# Fitting a helical minibinder to a YceI family protein

The target is a YceI family protein from an Acidimicrobiia bacterium, possibly a single domain of it: MSEITRYRLSSEQSTVTIVGETSLHPITVNVTPDGWLEAAIEEGNFVPESPLRGEVEIAVIEFRSGNPLVDRETRRRLNSKRYPTIRGDLTEVVALDGPTATVKGTITFLGREVELEGDISLIDDGASTCHLAGSGQMDVQWWGLEPPTLLVLKMEPVVTVSIDLHFEPVEEL

The starting design is a minibinder of 64 residues: SELARKMVALYREFTDDTGDNGDNFMAFVDQQLADLRRLGETDLYEETRAARRIAEKLYRARNA

The site combines a target helix with nearby loops. The helix offers nonpolar Pro68, Leu69 and Val70, followed by charged Arg72, Glu73 and Arg76, with Asn67 just ahead of it. One loop carries Ser23, Leu24 and His25, and another the hydrophobic run of Leu150, Leu151, Val152 and Leu153. The binder meets this surface mainly through the first two of its three helices.

All structures and outcomes here come from a predictive model rather than measurement, so real binding may differ. Each mutant is made from the working design, the best one so far, and compared with it.

## Helix 1 and the target helix

What does F14N do in binder helix 1? It is expected to hurt. Phe14 rests against target Pro68 and Leu69. Asn14 keeps Leu69 and hydrogen-bonds to target Arg72 and Glu73, but it leaves Pro68, and binder Glu13 loses its salt bridge to Arg72. The new polar bonds apparently do not repay those losses.

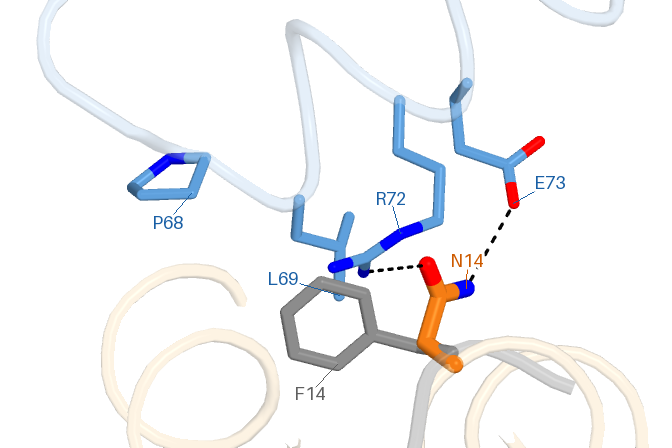
F14N, with the old side chain in gray, the new one in orange, and target Pro68, Leu69, Arg72 and Glu73 in blue. Only one of the repeated predictions is pictured each time, with dashes for its possible hydrogen bonds; the text goes by what most predictions agree on, which may be fewer bonds.

How does E13V fare next door? The result is a predicted loss. Glu13 forms salt bridges with target Arg72 and Arg76, although it also lies near the like charge of target Glu73. The short, neutral valine makes no lasting contact, which suggests that pairing with arginine outweighs the nearby repulsion.

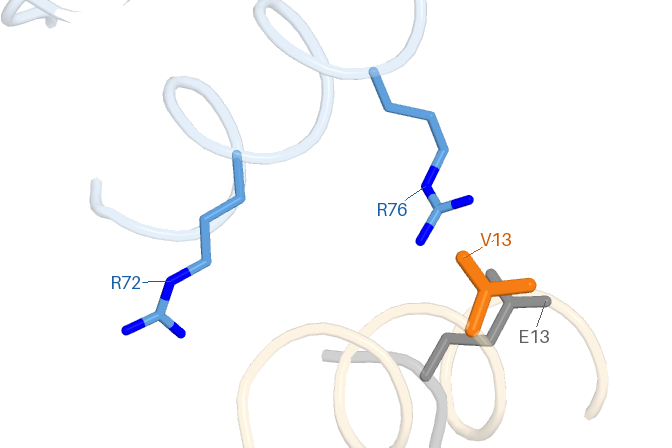
E13V beside target Arg72 and Arg76.

What about a larger ring, with F14W? The score is essentially unchanged, and Phe14 stays. Tryptophan keeps target Leu69 and trades Pro68 for Val70 and Glu73. Binder Thr18 joins the interface, while Leu10 loses some packing and Glu13 its bridge to target Arg72, so gains and losses may cancel.

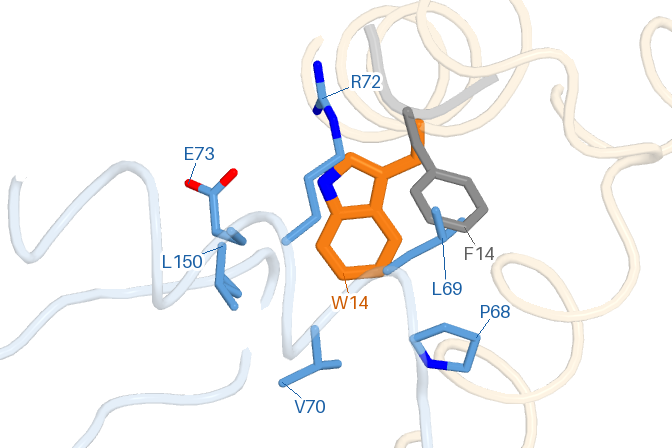
F14W among target Pro68, Leu69, Val70 and Glu73.

## Helix 3 and the rim of the interface

Does E56D, a shorter acid in binder helix 3, change anything? It is superior by the score and becomes the working design. Neither side chain holds a contact with the target. Elsewhere, binder Leu3 gains target Leu151 and binder Leu36 loses target Val152, but these shifts do not clearly explain the result.

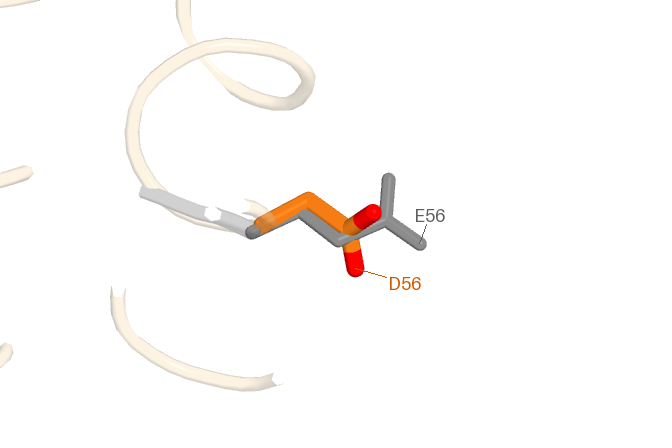
E56D, with no target residue close enough to draw.

What follows from R38L in binder helix 2? It is predicted to diminish binding. In the working design, Arg38 hydrogen-bonds to the backbone of target Leu24. A leucine side chain cannot donate that bond and finds no replacement contact, a likely reason for the loss.

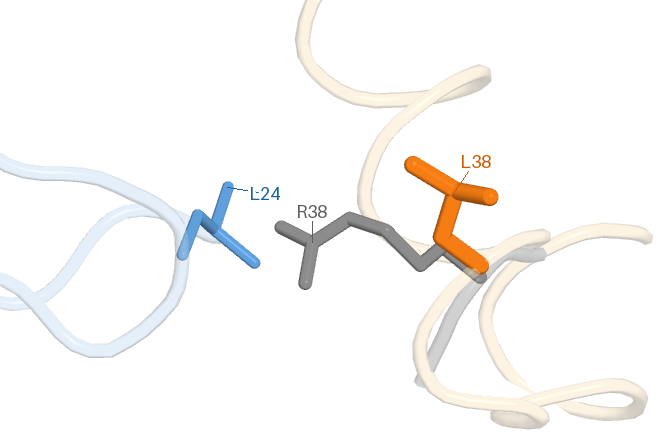
R38L near target Leu24.

## Around target Pro68, Leu69 and Arg72

What happens when L10A shortens a side chain in helix 1? The predicted loss is large. Leu10 nestles among target Leu69, Leu150 and Leu151, whereas alanine only grazes Leu151. Binder Leu3 loses its contact with Leu151 too. The substitution probably leaves a hydrophobic gap where the target's helix and loop meet.

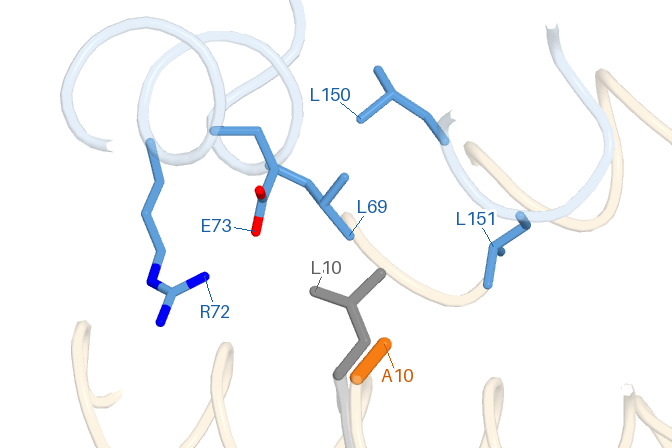
L10A with target Leu69, Leu150 and Leu151.

How does N24D play out in binder helix 2? This mutant is inferior by the score. Both residues lie against target Pro68, and binder Phe14 even gains a contact with target Arg72, so the contacts leave the loss unexplained. A charge beside a nonpolar ring may be costly.

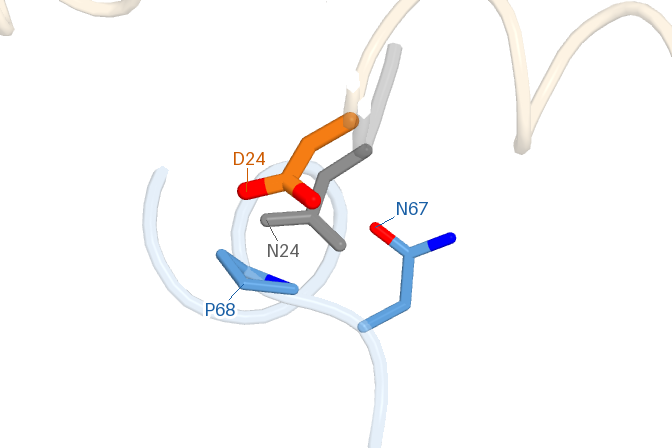
N24D next to target Asn67 and Pro68.

What does F14W do now that the binder carries Asp56? Here it is expected to hurt. The ring again swaps target Pro68 for Val70 and Glu73, now with a hydrogen bond to Glu73. Binder Leu10 and Phe25 both lose target Leu69. In both backgrounds, tryptophan seems to gain contacts at its neighbors' expense.

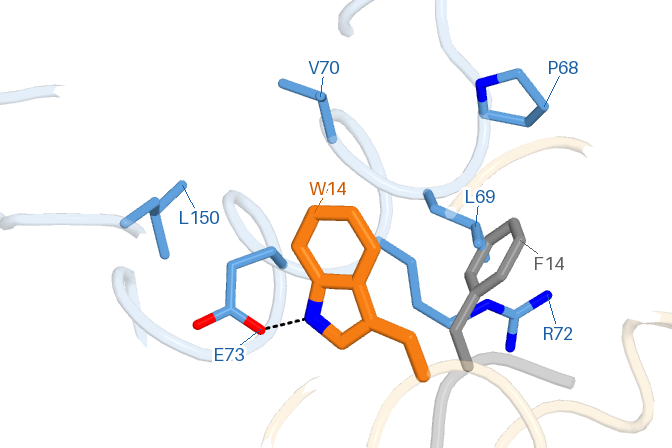
F14W in the Asp56 background, with target Pro68, Leu69, Val70 and Glu73.

And E13P, in helix 1? It is far inferior by the score. Glu13 pairs with target Arg72, but the mutant cannot be placed reliably on the target, so its contacts are unknown. Proline removes the charge and a backbone hydrogen-bond donor, and may well distort the helix.

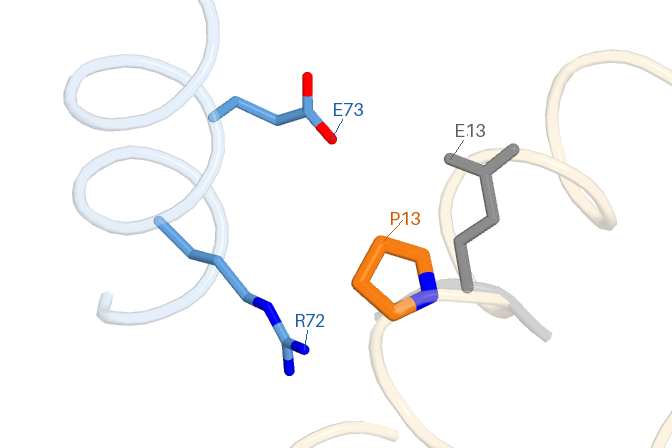
E13P with target Arg72 and Glu73.

Where does L10F lead? It brings a predicted loss. Phe10 keeps target Leu69 and Leu151 but exchanges Leu150 for Glu73, while binder Leu3 and Phe28 each lose a contact with the hydrophobic loop. Together with the alanine result, this suggests that the position needs leucine's shape as well as nonpolar bulk.

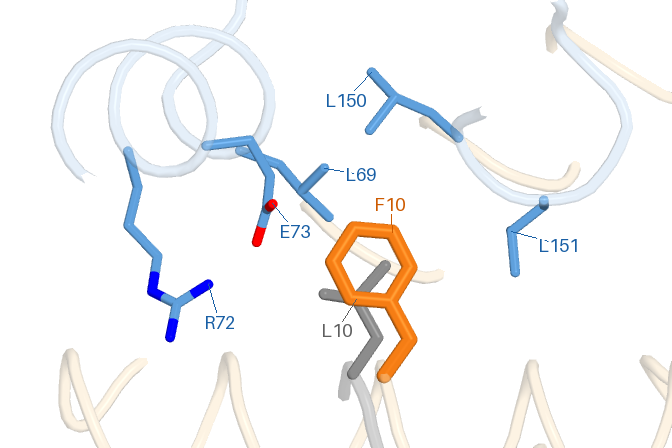
L10F among target Leu69, Glu73, Leu150 and Leu151.

What is the effect of N24S in helix 2? It is predicted to boost binding, and Ser24 joins Asp56 in the working design. Serine keeps the contact with target Pro68 and adds a backbone hydrogen bond to target Asn67, while binder Phe14 picks up target Arg72. A small, neutral side chain may let the backbone settle closer.

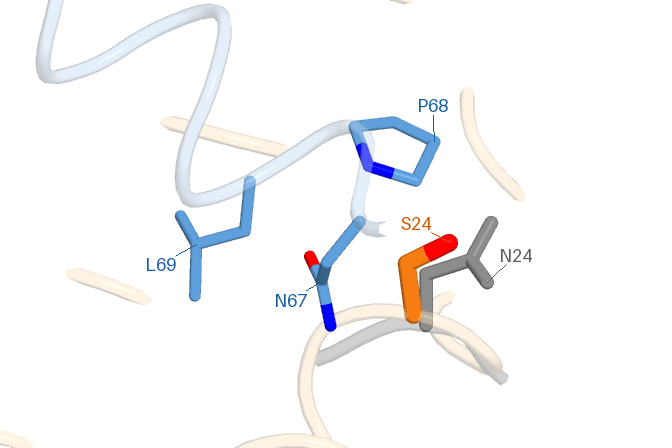
N24S beside target Asn67, Pro68 and Leu69.

Back in helix 1, how does E13L compare? It is inferior to the working design by the score. Glu13 lies along target Arg72 and pairs with its charge, whereas leucine only brushes target Glu73 and Arg76. Binder Gln31 also loses target His25. As with valine, the missing salt bridge is a plausible cause.

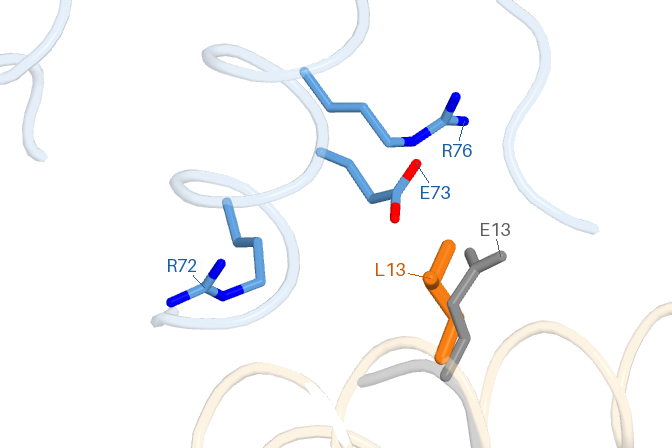
E13L near target Arg72, Glu73 and Arg76.

What if E13W puts an aromatic ring there? This substitution is also predicted to diminish binding. Tryptophan leans on target Arg72 and Arg76, but it cannot form a salt bridge, and binder Phe14 loses Arg72. Touching the arginines seems to be worth less than complementing their charge.

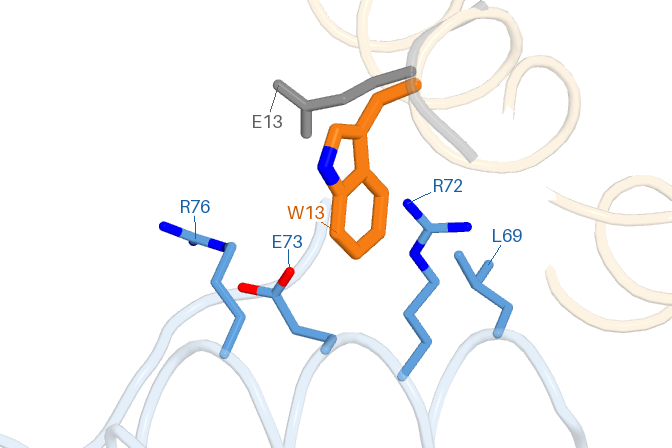
E13W with target Leu69, Arg72, Glu73 and Arg76.

## Facing the target loops

What comes of Q32M in helix 2? It gives a predicted gain and is carried forward. Gln32 touches target Leu24 and Val152 and hydrogen-bonds to the backbone of Leu150 and Val152. Methionine gives up those bonds, keeps the packing and adds target Leu151, which binder Phe28 releases. A flexible, nonpolar chain probably suits these greasy surroundings and costs less to remove from water.

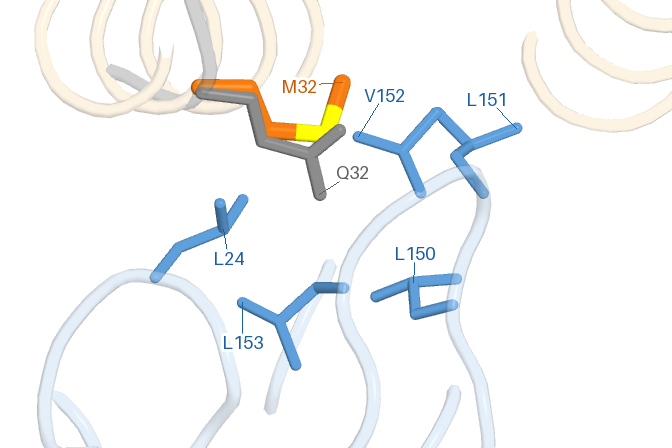
Q32M among target Leu24, Leu150, Leu151 and Val152.

Does A27Y, also in helix 2, make a difference? The prediction is about level, so Ala27 remains. Alanine and tyrosine both merely skim target Asn67, and the added ring appears to find nothing more to hold.

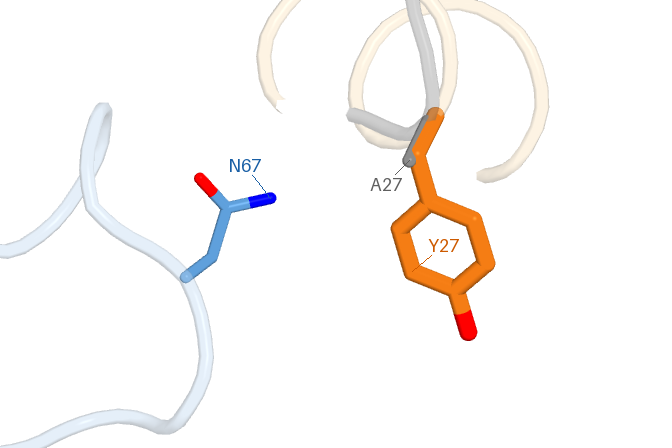
A27Y near target Asn67.

How about Q31Y, one turn along? It is expected neither to help nor to hurt, and Gln31 is kept. Both side chains sit against target His25, so the ring seems only to reproduce an existing contact.

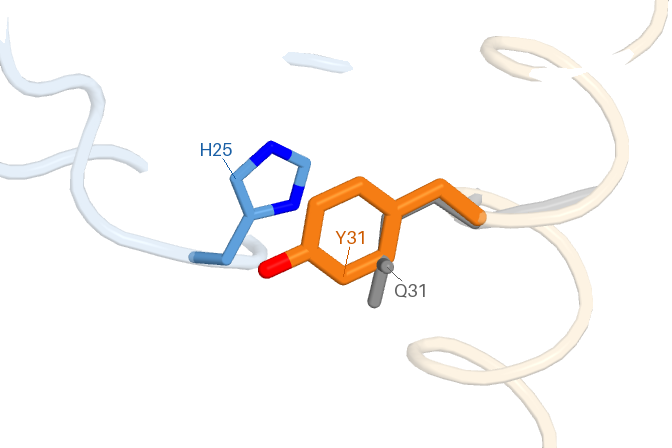
Q31Y beside target His25.

What does L36P do farther along helix 2? It is expected to hurt badly. Leu36 touches target Leu24, while proline has no stable partner. Binder Leu3 and Met7 both lose target Leu151, and several other contacts rearrange. Such widespread changes suggest that proline disturbs the helix and shifts how the binder sits.

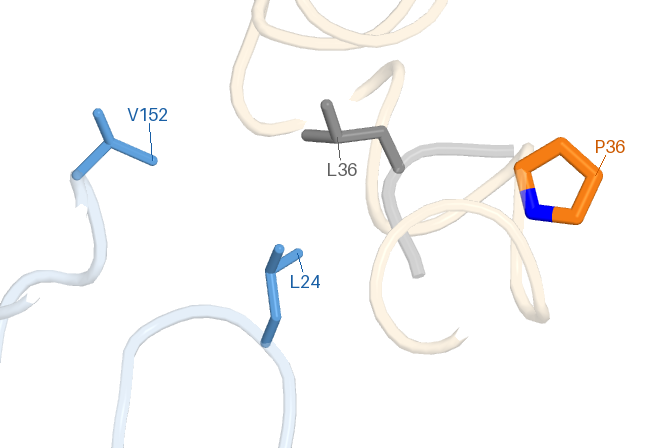
L36P with target Leu24 and Val152.

How does the design respond to L44A in helix 3? The score hardly moves, and Leu44 stays. Leucine reaches target Val152 and alanine does not. That contact may be dispensable because binder Leu3 and Met32 also cover Val152.

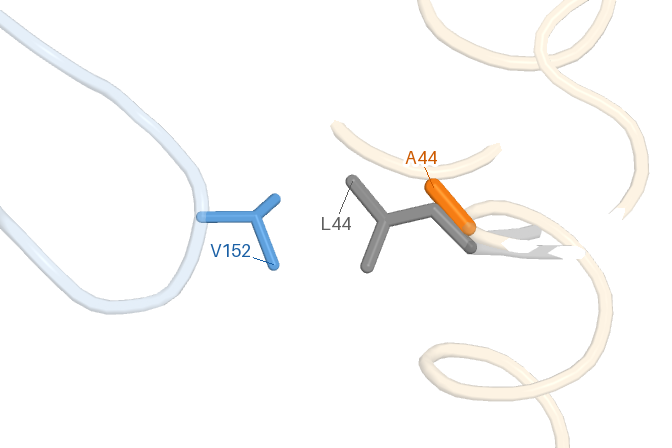
L44A near target Val152.

What happens with S24P, early in helix 2? The outcome is a predicted loss. Like serine, proline touches target Pro68 and has a backbone hydrogen bond with target Asn67, so the contacts do not account for the difference. Its rigid ring may fit the local backbone less comfortably.

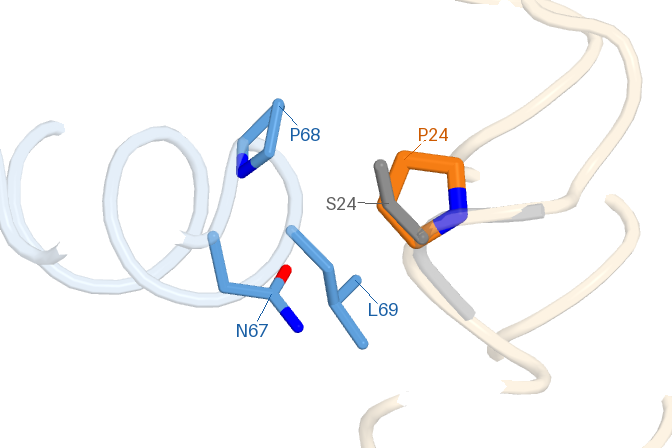
S24P beside target Asn67, Pro68 and Leu69.

## The whole interface

The best design carries E56D, N24S and Q32M, and is far superior to the start by the score, with a confidently predicted interface: SELARKMVALYREFTDDTGDNGDSFMAFVDQMLADLRRLGETDLYEETRAARRIADKLYRARNA

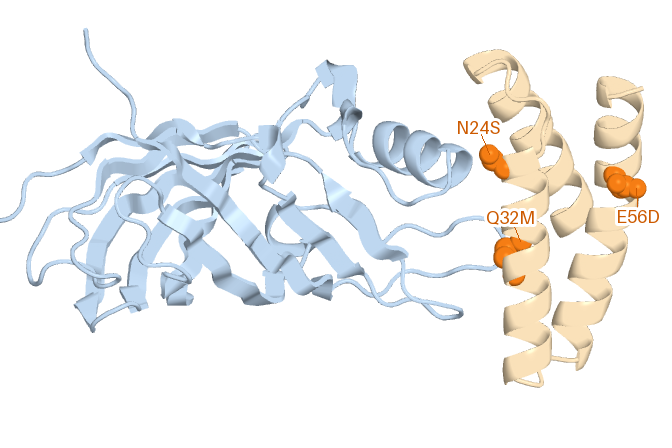
The final complex, with the target in pale blue, the binder in pale orange and the side chains that differ from the start as orange spheres.

The predictions favor a well-fitted hydrophobic center over target Leu69 and the loop from Leu150 to Leu153. Binder position 10 does best with leucine, and position 14 with phenylalanine, which tryptophan at most equals. At position 32, methionine is preferred to glutamine despite the lost hydrogen bonds. Binder Leu3, Met7, Phe25 and Phe28 complete this surface, and Asp35 hydrogen-bonds to target His25, though none of these is tested by substitution.

Around that center, the predictions favor specific polar partners: glutamate at binder position 13 for target Arg72, arginine at 38 for the backbone of target Leu24, and a small, neutral serine at 24 beside target Asn67 and Pro68. Aspartate is preferred at binder position 56 without a clear structural reason, while the substitutions tried at 27, 31 and 44 make little difference.

The changes to avoid, by these predictions, are proline in the contacting helices, especially at binder positions 13 and 36, shrinking Leu10, and replacing the charged Glu13 or Arg38 with a hydrophobic residue. Larger rings bring no expected gain wherever they are tried, so this target appears to reward fit more than bulk.